# Reading a minibinder interface on a MalT-like TPR protein

The target was a MalT-like TPR region domain-containing protein from Actinomycetes.

Target sequence: MMEEAIREFEGLAEQDDWSVAQQKLALAHRGSGNLDAALRLIDVARSTGITDAPMQRVRLDTAYGHILLSDRATLDDGLRVLDDAAKRAAQYGLTHQLRSITDIRRTADGPASPPPR

Starting binder sequence: SSIPEQIQSIVDAVLSSDPKASDGGYIMLADFLEKHPETLELTIDFFKDYAKKHPKKRRSALIMIRVLKKLR

The two are predicted to dock like this:
Amino acid sequence: MMEEAIREFEGLAEQDDWSVAQQKLALAHRGSGNLDAALRLIDVARSTGITDAPMQRVRLDTAYGHILLSDRATLDDGLRVLDDAAKRAAQYGLTHQLRSITDIRRTADGPASPPPR
Amino acid sequence: SSIPEQIQSIVDAVLSSDPKASDGGYIMLADFLEKHPETLELTIDFFKDYAKKHPKKRRSALIMIRVLKKLR
């Protein structure tokens, strides 16, 4: 019963609830510094196309960009992802999400800081 | 607290109806799994048990089980 219910849930189109949980846990892993787990969770949510909702798609892309900003090696990719998410947010009139992306980008200015002297 | 007691506390928080407790639960879960990666299957088992015992939270528990399986 339980194992069959898990399999049936995975096959159903109740994808928004699943993608929200993945987003929340991915961002929690980012906050704990476990970037590998964060990327695995968010990449699965993004790559499977499990939601058609424009706001949730923008939120997933925002989370992905935020995680990429946490590593210098992927910083430029993260900025690019956030810029694309912001364009989409603007197209859909998602002003709260656009503000959230702007705030996240603002925190990413550390690599341009001058070296200490 | 023992590992099972810590996992139970985390599951109770994640699945709490209080959004603040639930948000805290996600943070504790991520931190716990980073410190104890070997407990992933045990943690999944605790969510399965919660789903059996709490019909009103069954859907939320099943969602978390699916999410955790992606960390395997």

The structures and binding effects described here may be plausible, but they were predicted, not measured.

## The contact faces of helices 2 and 4

The first mutant was A30M/R66G/V67A. On binder helix 2, A30 had rested against target A28 and H29. On helix 4, R66 had touched target W18 and hydrogen-bonded to the E10 backbone, while V67 had nestled among target A21, Q22 and L25. The predicted binding call was a large loss, with no reliable bound structure. Crowding at position 30, lost packing at 66 and 67, or a helix loosened by glycine could each have contributed.

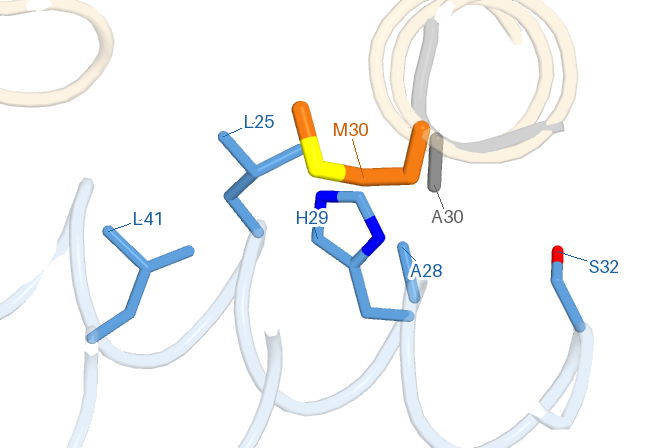
A30M overlaid on the parent's pose near target A28 and H29, with the old side chain gray, the new one orange and target residues blue. In every panel, a dashed line is a polar contact in that particular model; only those that persist from model to model count as bonds in the text.

R72W changed the binder's C-terminal residue, which had only grazed target R40. The complex was predicted to hold together far less tightly than with the parent sequence, and it had no convincing arrangement. So faint a contact did not explain so large an effect.

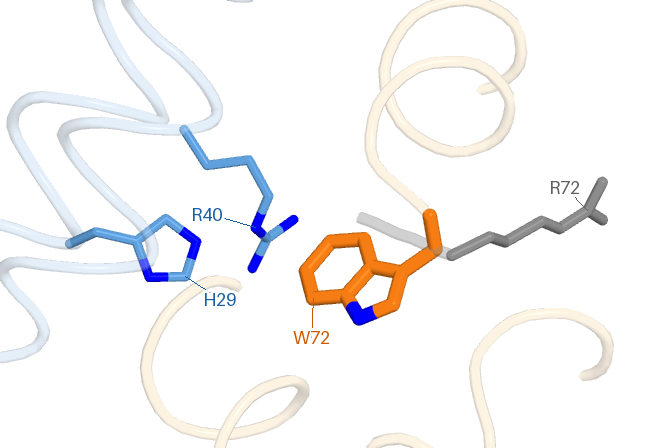
R72W beside target H29 and R40.

I63R altered a helix 4 residue that had lain against target F9, D17 and W18. As I read the prediction, this was a large loss for binding. The mutant could not be placed with confidence. Despite the nearby aspartate, a long, charged side chain probably suited this partly aromatic patch poorly.

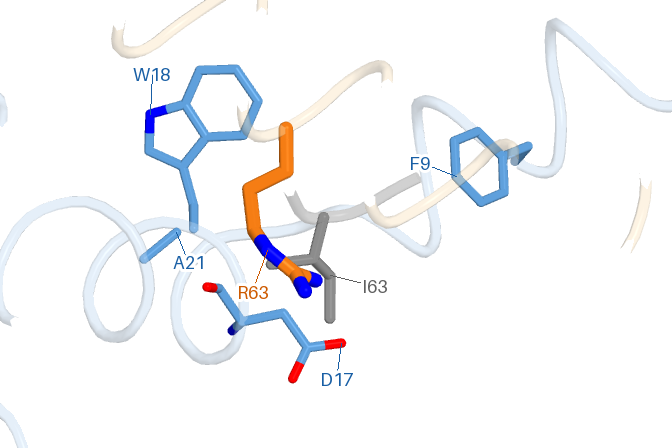
I63R among target F9, D17, W18 and A21.

M64T, also on helix 4, replaced a methionine that had just brushed target A21. The computed verdict on binding was a loss. Threonine made no lasting target contact, and the binder shifted. Its S22 and D23 gained hydrogen bonds to target K24 and Q23, but its Y26 and L29 left target L25, and its A30 left target H29. Methionine may have supported the original fit indirectly, and threonine is also a poorer helix former.

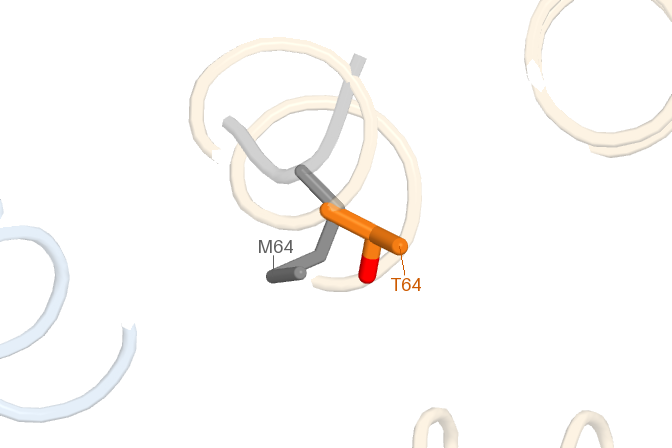
M64T with the parent binder overlaid on the new pose and no target residue close enough to draw.

Y26E replaced the helix 2 tyrosine that had leaned on target K24 and L25. This mutant was predicted to bind much less tightly than the parent sequence, and no trustworthy complex emerged. Glutamate can pair with lysine, but that possibility apparently could not make up for the ring's broad packing surface.

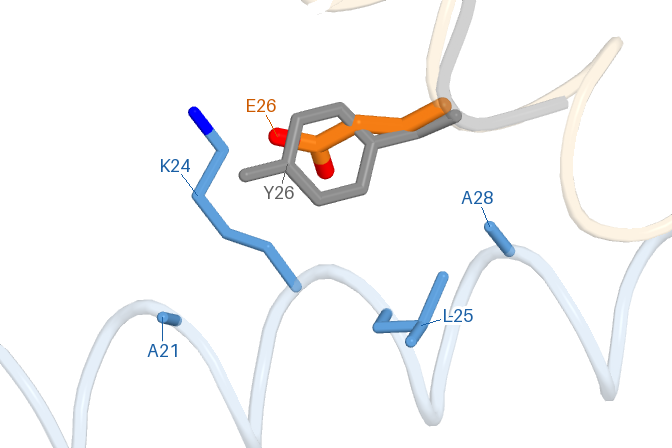
Y26E near target A21, K24, L25 and A28.

Y26H/A30M/L71F spanned both helices. Binder Y26 had covered target K24 and L25, and A30 had met target A28 and H29. At the tip of helix 4, L71 had touched target A37 and L41, with a backbone hydrogen bond to R40. The way I see it, this was a large predicted loss. The binder's placement became uncertain, and no single substitution could be blamed.

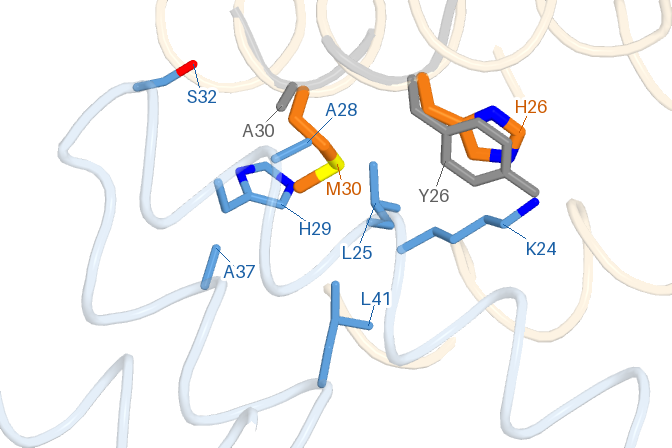
Y26H and A30M overlaid on the parent's pose near target K24, L25, A28 and H29.

## Along helix 4 and across to position 26

I65V trimmed a helix 4 side chain that had been in marginal contact with target I6. The predicted binding call was a gain, and I65V became part of the parent sequence. Valine had no persistent target contact, so the interface offered no direct explanation. The smaller residue may have let the helix settle differently.

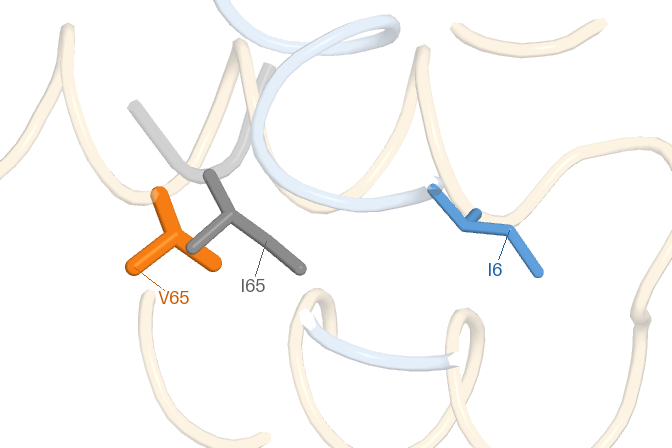
I65V beside target I6.

L71E put a charge where the binder's leucine had met target A37 and L41. The mutant was expected to bind about as tightly as the parent sequence, which kept its leucine. Glutamate hydrogen-bonded to target H29, and this polar contact plausibly offset the lost hydrophobic packing.

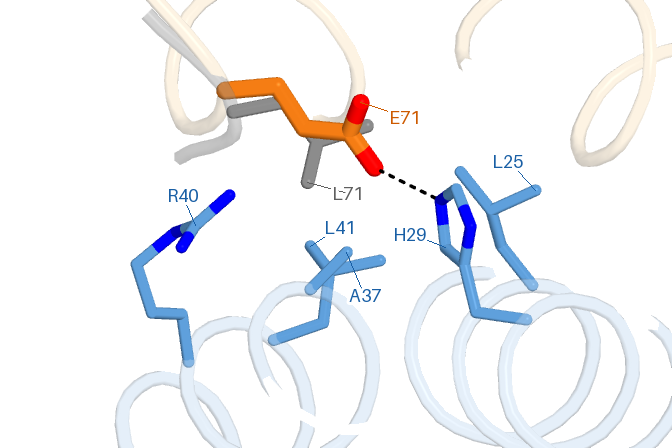
L71E among target H29, A37, R40 and L41.

V11L/Y26A/K69E changed binder Y26, the partner of target K24 and L25, along with V11 on helix 1 and K69 on helix 4, neither of which had consistently reached the target. I read the result as a large loss in predicted binding. No dependable binding mode remained. Removing the ring was a likely contributor, given Y26E, though the other substitutions could have disturbed the fold or charge balance.

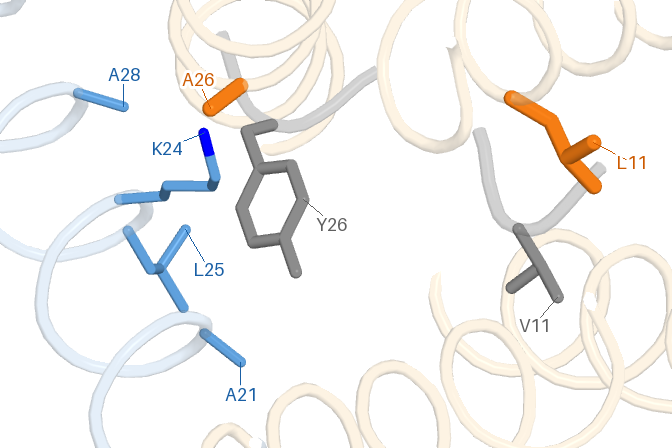
Y26A and V11L, shown with target A21, K24, L25 and A28.

Y26R exchanged the same ring over target K24 and L25 for a positive side chain. The computed call was a large loss of binding, again without a credible complex. Repulsion from target K24 could not explain Y26E as well, so the simpler inference was that both charged residues lacked tyrosine's packing.

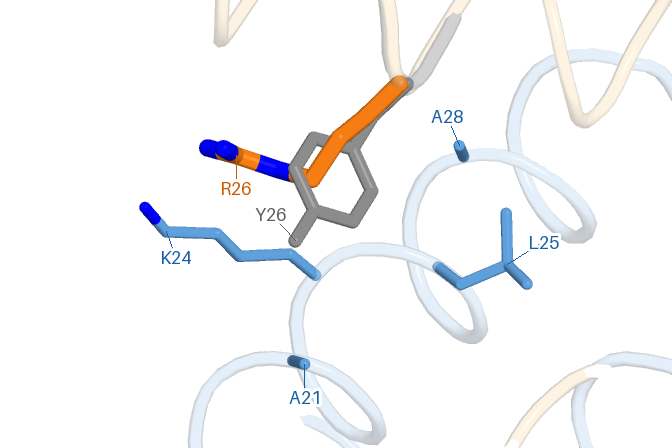
Y26R overlaid on the parent's pose near target K24 and L25.

L71F placed a ring where the binder's leucine had sat against target A37 and L41. The modelled complex was far weaker than that of the parent sequence. Phenylalanine touched target R40 and L41 but not A37, and binder V67 lost its hold on target L25. A rigid ring at the tip may have pried away the preceding turn of the helix.

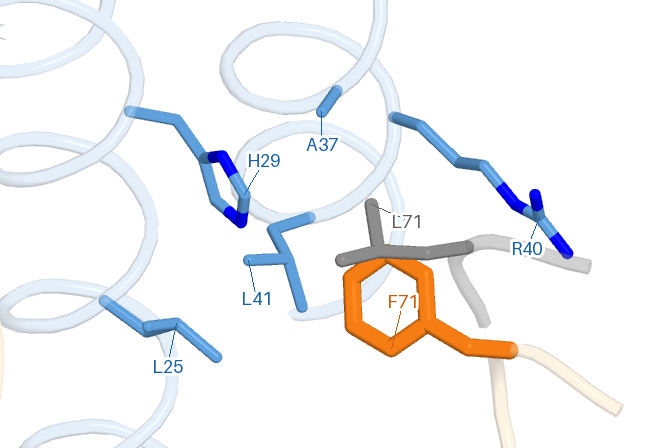
L71F among target L25, A37, R40 and L41.

L71W put a larger ring at the same contact with target A37 and L41. To my eye, the prediction was a loss for binding, though milder than with L71F. Tryptophan touched target A37 and made a backbone hydrogen bond to R40, but binder V67 and K70 parted from target L25 and V44, respectively. Since the bigger ring cost less and flexible glutamate was tolerated, shape probably mattered more than size or hydrophobicity alone.

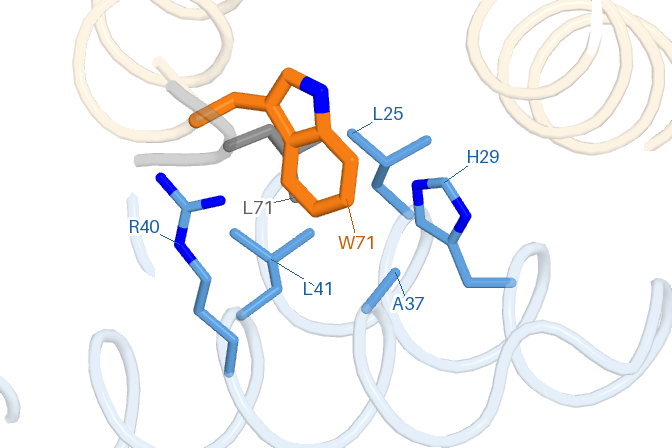
L71W among target L25, A37, R40 and L41.

In Y26E/R66Y/L71M, the binder residues replaced were Y26 over target K24 and L25, L71 against target A37 and L41, and R66, which in this parent had touched target W18 and formed a salt bridge with E14. The predicted binding call was a large loss, and the bound geometry was unresolved. Y26E alone had been very costly earlier, so little could be inferred about its companions.

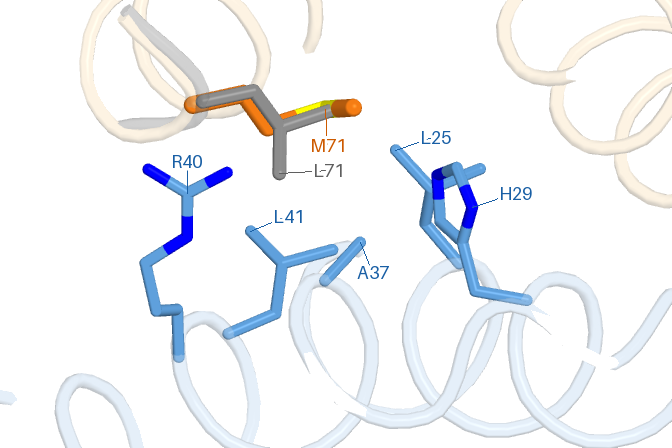
L71M overlaid on the parent's pose near target A37, R40 and L41.

## The acidic patch facing position 59

I27M/R59Y/R72D came next. Binder I27 on helix 2 had skimmed target A28, R59 on helix 4 had formed a salt bridge with target D17, and R72 had made a backbone hydrogen bond to target R40. The mutant was predicted to bind less tightly than the parent sequence. M27 stayed peripheral and D72 lost contact, while Y59 lay against target F9, E14 and D17 and hydrogen-bonded to D17. Binder V67 and L71 slipped off target L25 and A37, respectively. Tyrosine's new contacts apparently did not repay the lost charge pair and the packing lost farther along the helix.

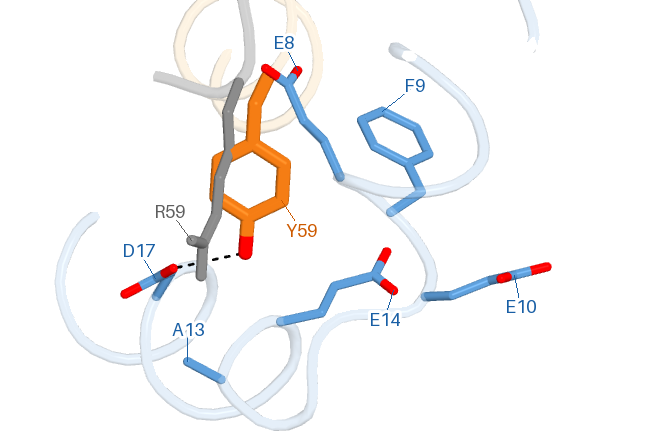
R59Y near target F9, E14 and D17.

R59H/R66L/L71M changed three points on helix 4: R59, paired with target D17; R66, on target E14 and W18; and L71, on target A37 and L41. The way I see it, this was a predicted loss. H59 touched target F9 and hydrogen-bonded to D17, L66 met target F9, E10 and W18, and M71 kept only target L41. Other contacts formed near the target's N-terminus, but binder V67 again left target L25. That gap, or the removal of two salt bridges, may have outweighed the additions.

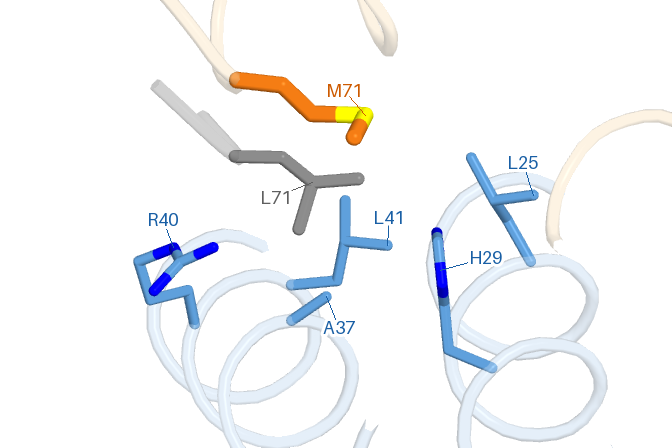
L71M among target L25, A37, R40 and L41.

R59M/M64V/V67Q also stayed within helix 4. R59 had paired with target D17, M64 had lightly touched target A21, and V67 had fitted among target A21, Q22 and L25. The computed verdict was a large loss of binding, with no well-defined complex. A missing salt bridge, a poorer helix former at 64 and a polar group at a largely nonpolar contact were all possible causes.

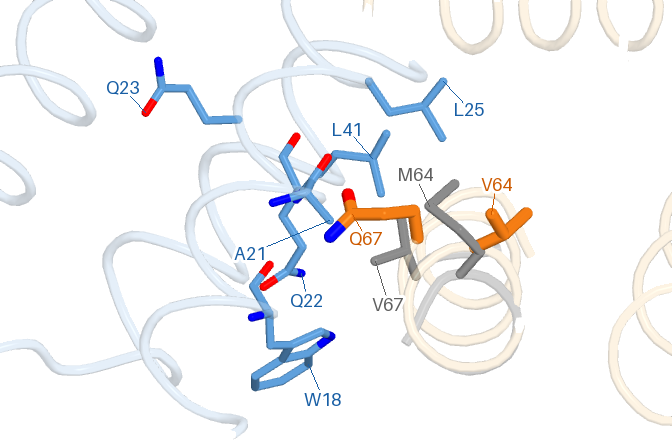
V67Q and M64V overlaid on the parent's pose near target A21, Q22 and L25.

## The rim of the interface

E34N shortened and neutralized a helix 2 side chain that had only just reached target S32 and N34. This mutant was predicted to bind more tightly than the parent sequence, and E34N was carried forward alongside I65V. The new asparagine hydrogen-bonded to both the backbone and side chain of target S32, and binder D31 gained a hydrogen bond to that serine too. An amide can donate as well as accept hydrogen bonds, which likely suited this polar edge.

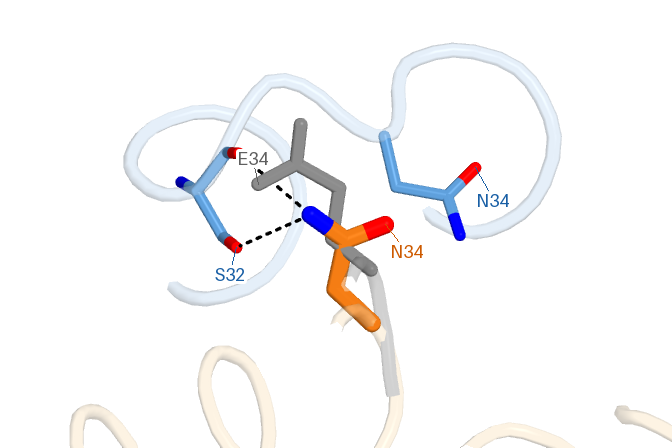
Binder E34N beside target S32 and N34.

In P4E/F46A/K70S, neither P4 on helix 1 nor F46 on helix 3 had made regular target contact, while K70 on helix 4 had stretched along target W18 and V44. I read the prediction as a gain for binding, and all three substitutions were kept. S70 hydrogen-bonded to target Q22, while E4 and A46 stayed off the interface. The new bond was an appealing explanation, but effects of the other two on the binder's fold could not be excluded.

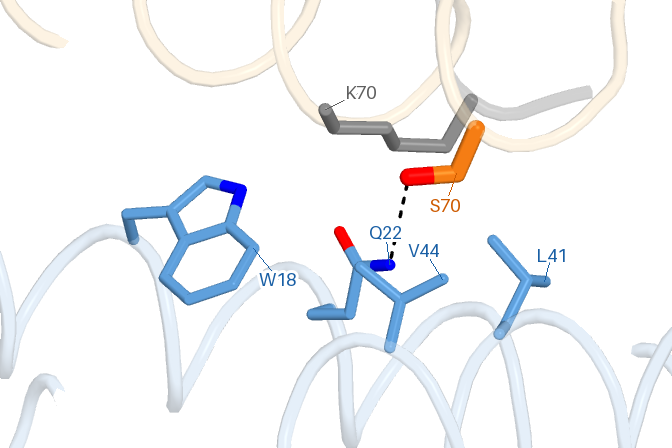
K70S among target W18, Q22, L41 and V44.

## The whole interface

The best design overall was P4E/E34N/F46A/I65V/K70S. It ranked far above the start in predicted binding, with a confidently modelled interface. In that complex, binder D31 still hydrogen-bonded to target S32, while binder N34 now bonded to the target's own N34.

Final binder sequence: SSIEEQIQSIVDAVLSSDPKASDGGYIMLADFLNKHPETLELTIDAFKDYAKKHPKKRRSALIMVRVLKSLR

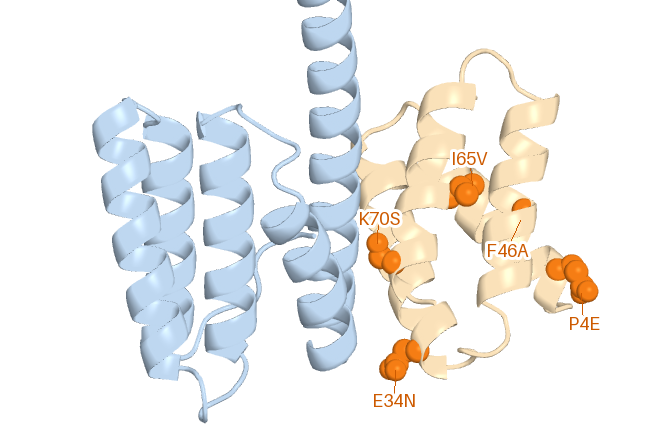
The whole final complex, with the target pale blue, the binder pale orange and side chains that differ from the start as orange spheres.

The predictions favored a binder that covered the target helix from D17 to H29 with a mostly nonpolar face. On binder helix 2, that meant tyrosine at 26 and leucine at 29 over target L25, with a small alanine at 30. On helix 4, it meant hydrophobic I63 against target W18, compact V67 against target A21 and L25, and leucine at 71, where glutamate was also tolerated. Around this core they favored R59 facing target D17, R66 along target W18, and short hydrogen-bonding residues at 31, 34 and 70. Positions 29 and 31 were never varied, and 30, 59, 66, 67 and 70 changed only in combinations, so those preferences were less certain.

The predictions disfavored charges at binder positions 26 and 63, aromatic rings at 71, threonine at 64 and tryptophan at 72. Extra contacts elsewhere were no guarantee of improvement: every mutant that gave up packing on target L25 was predicted to bind more weakly than its parent.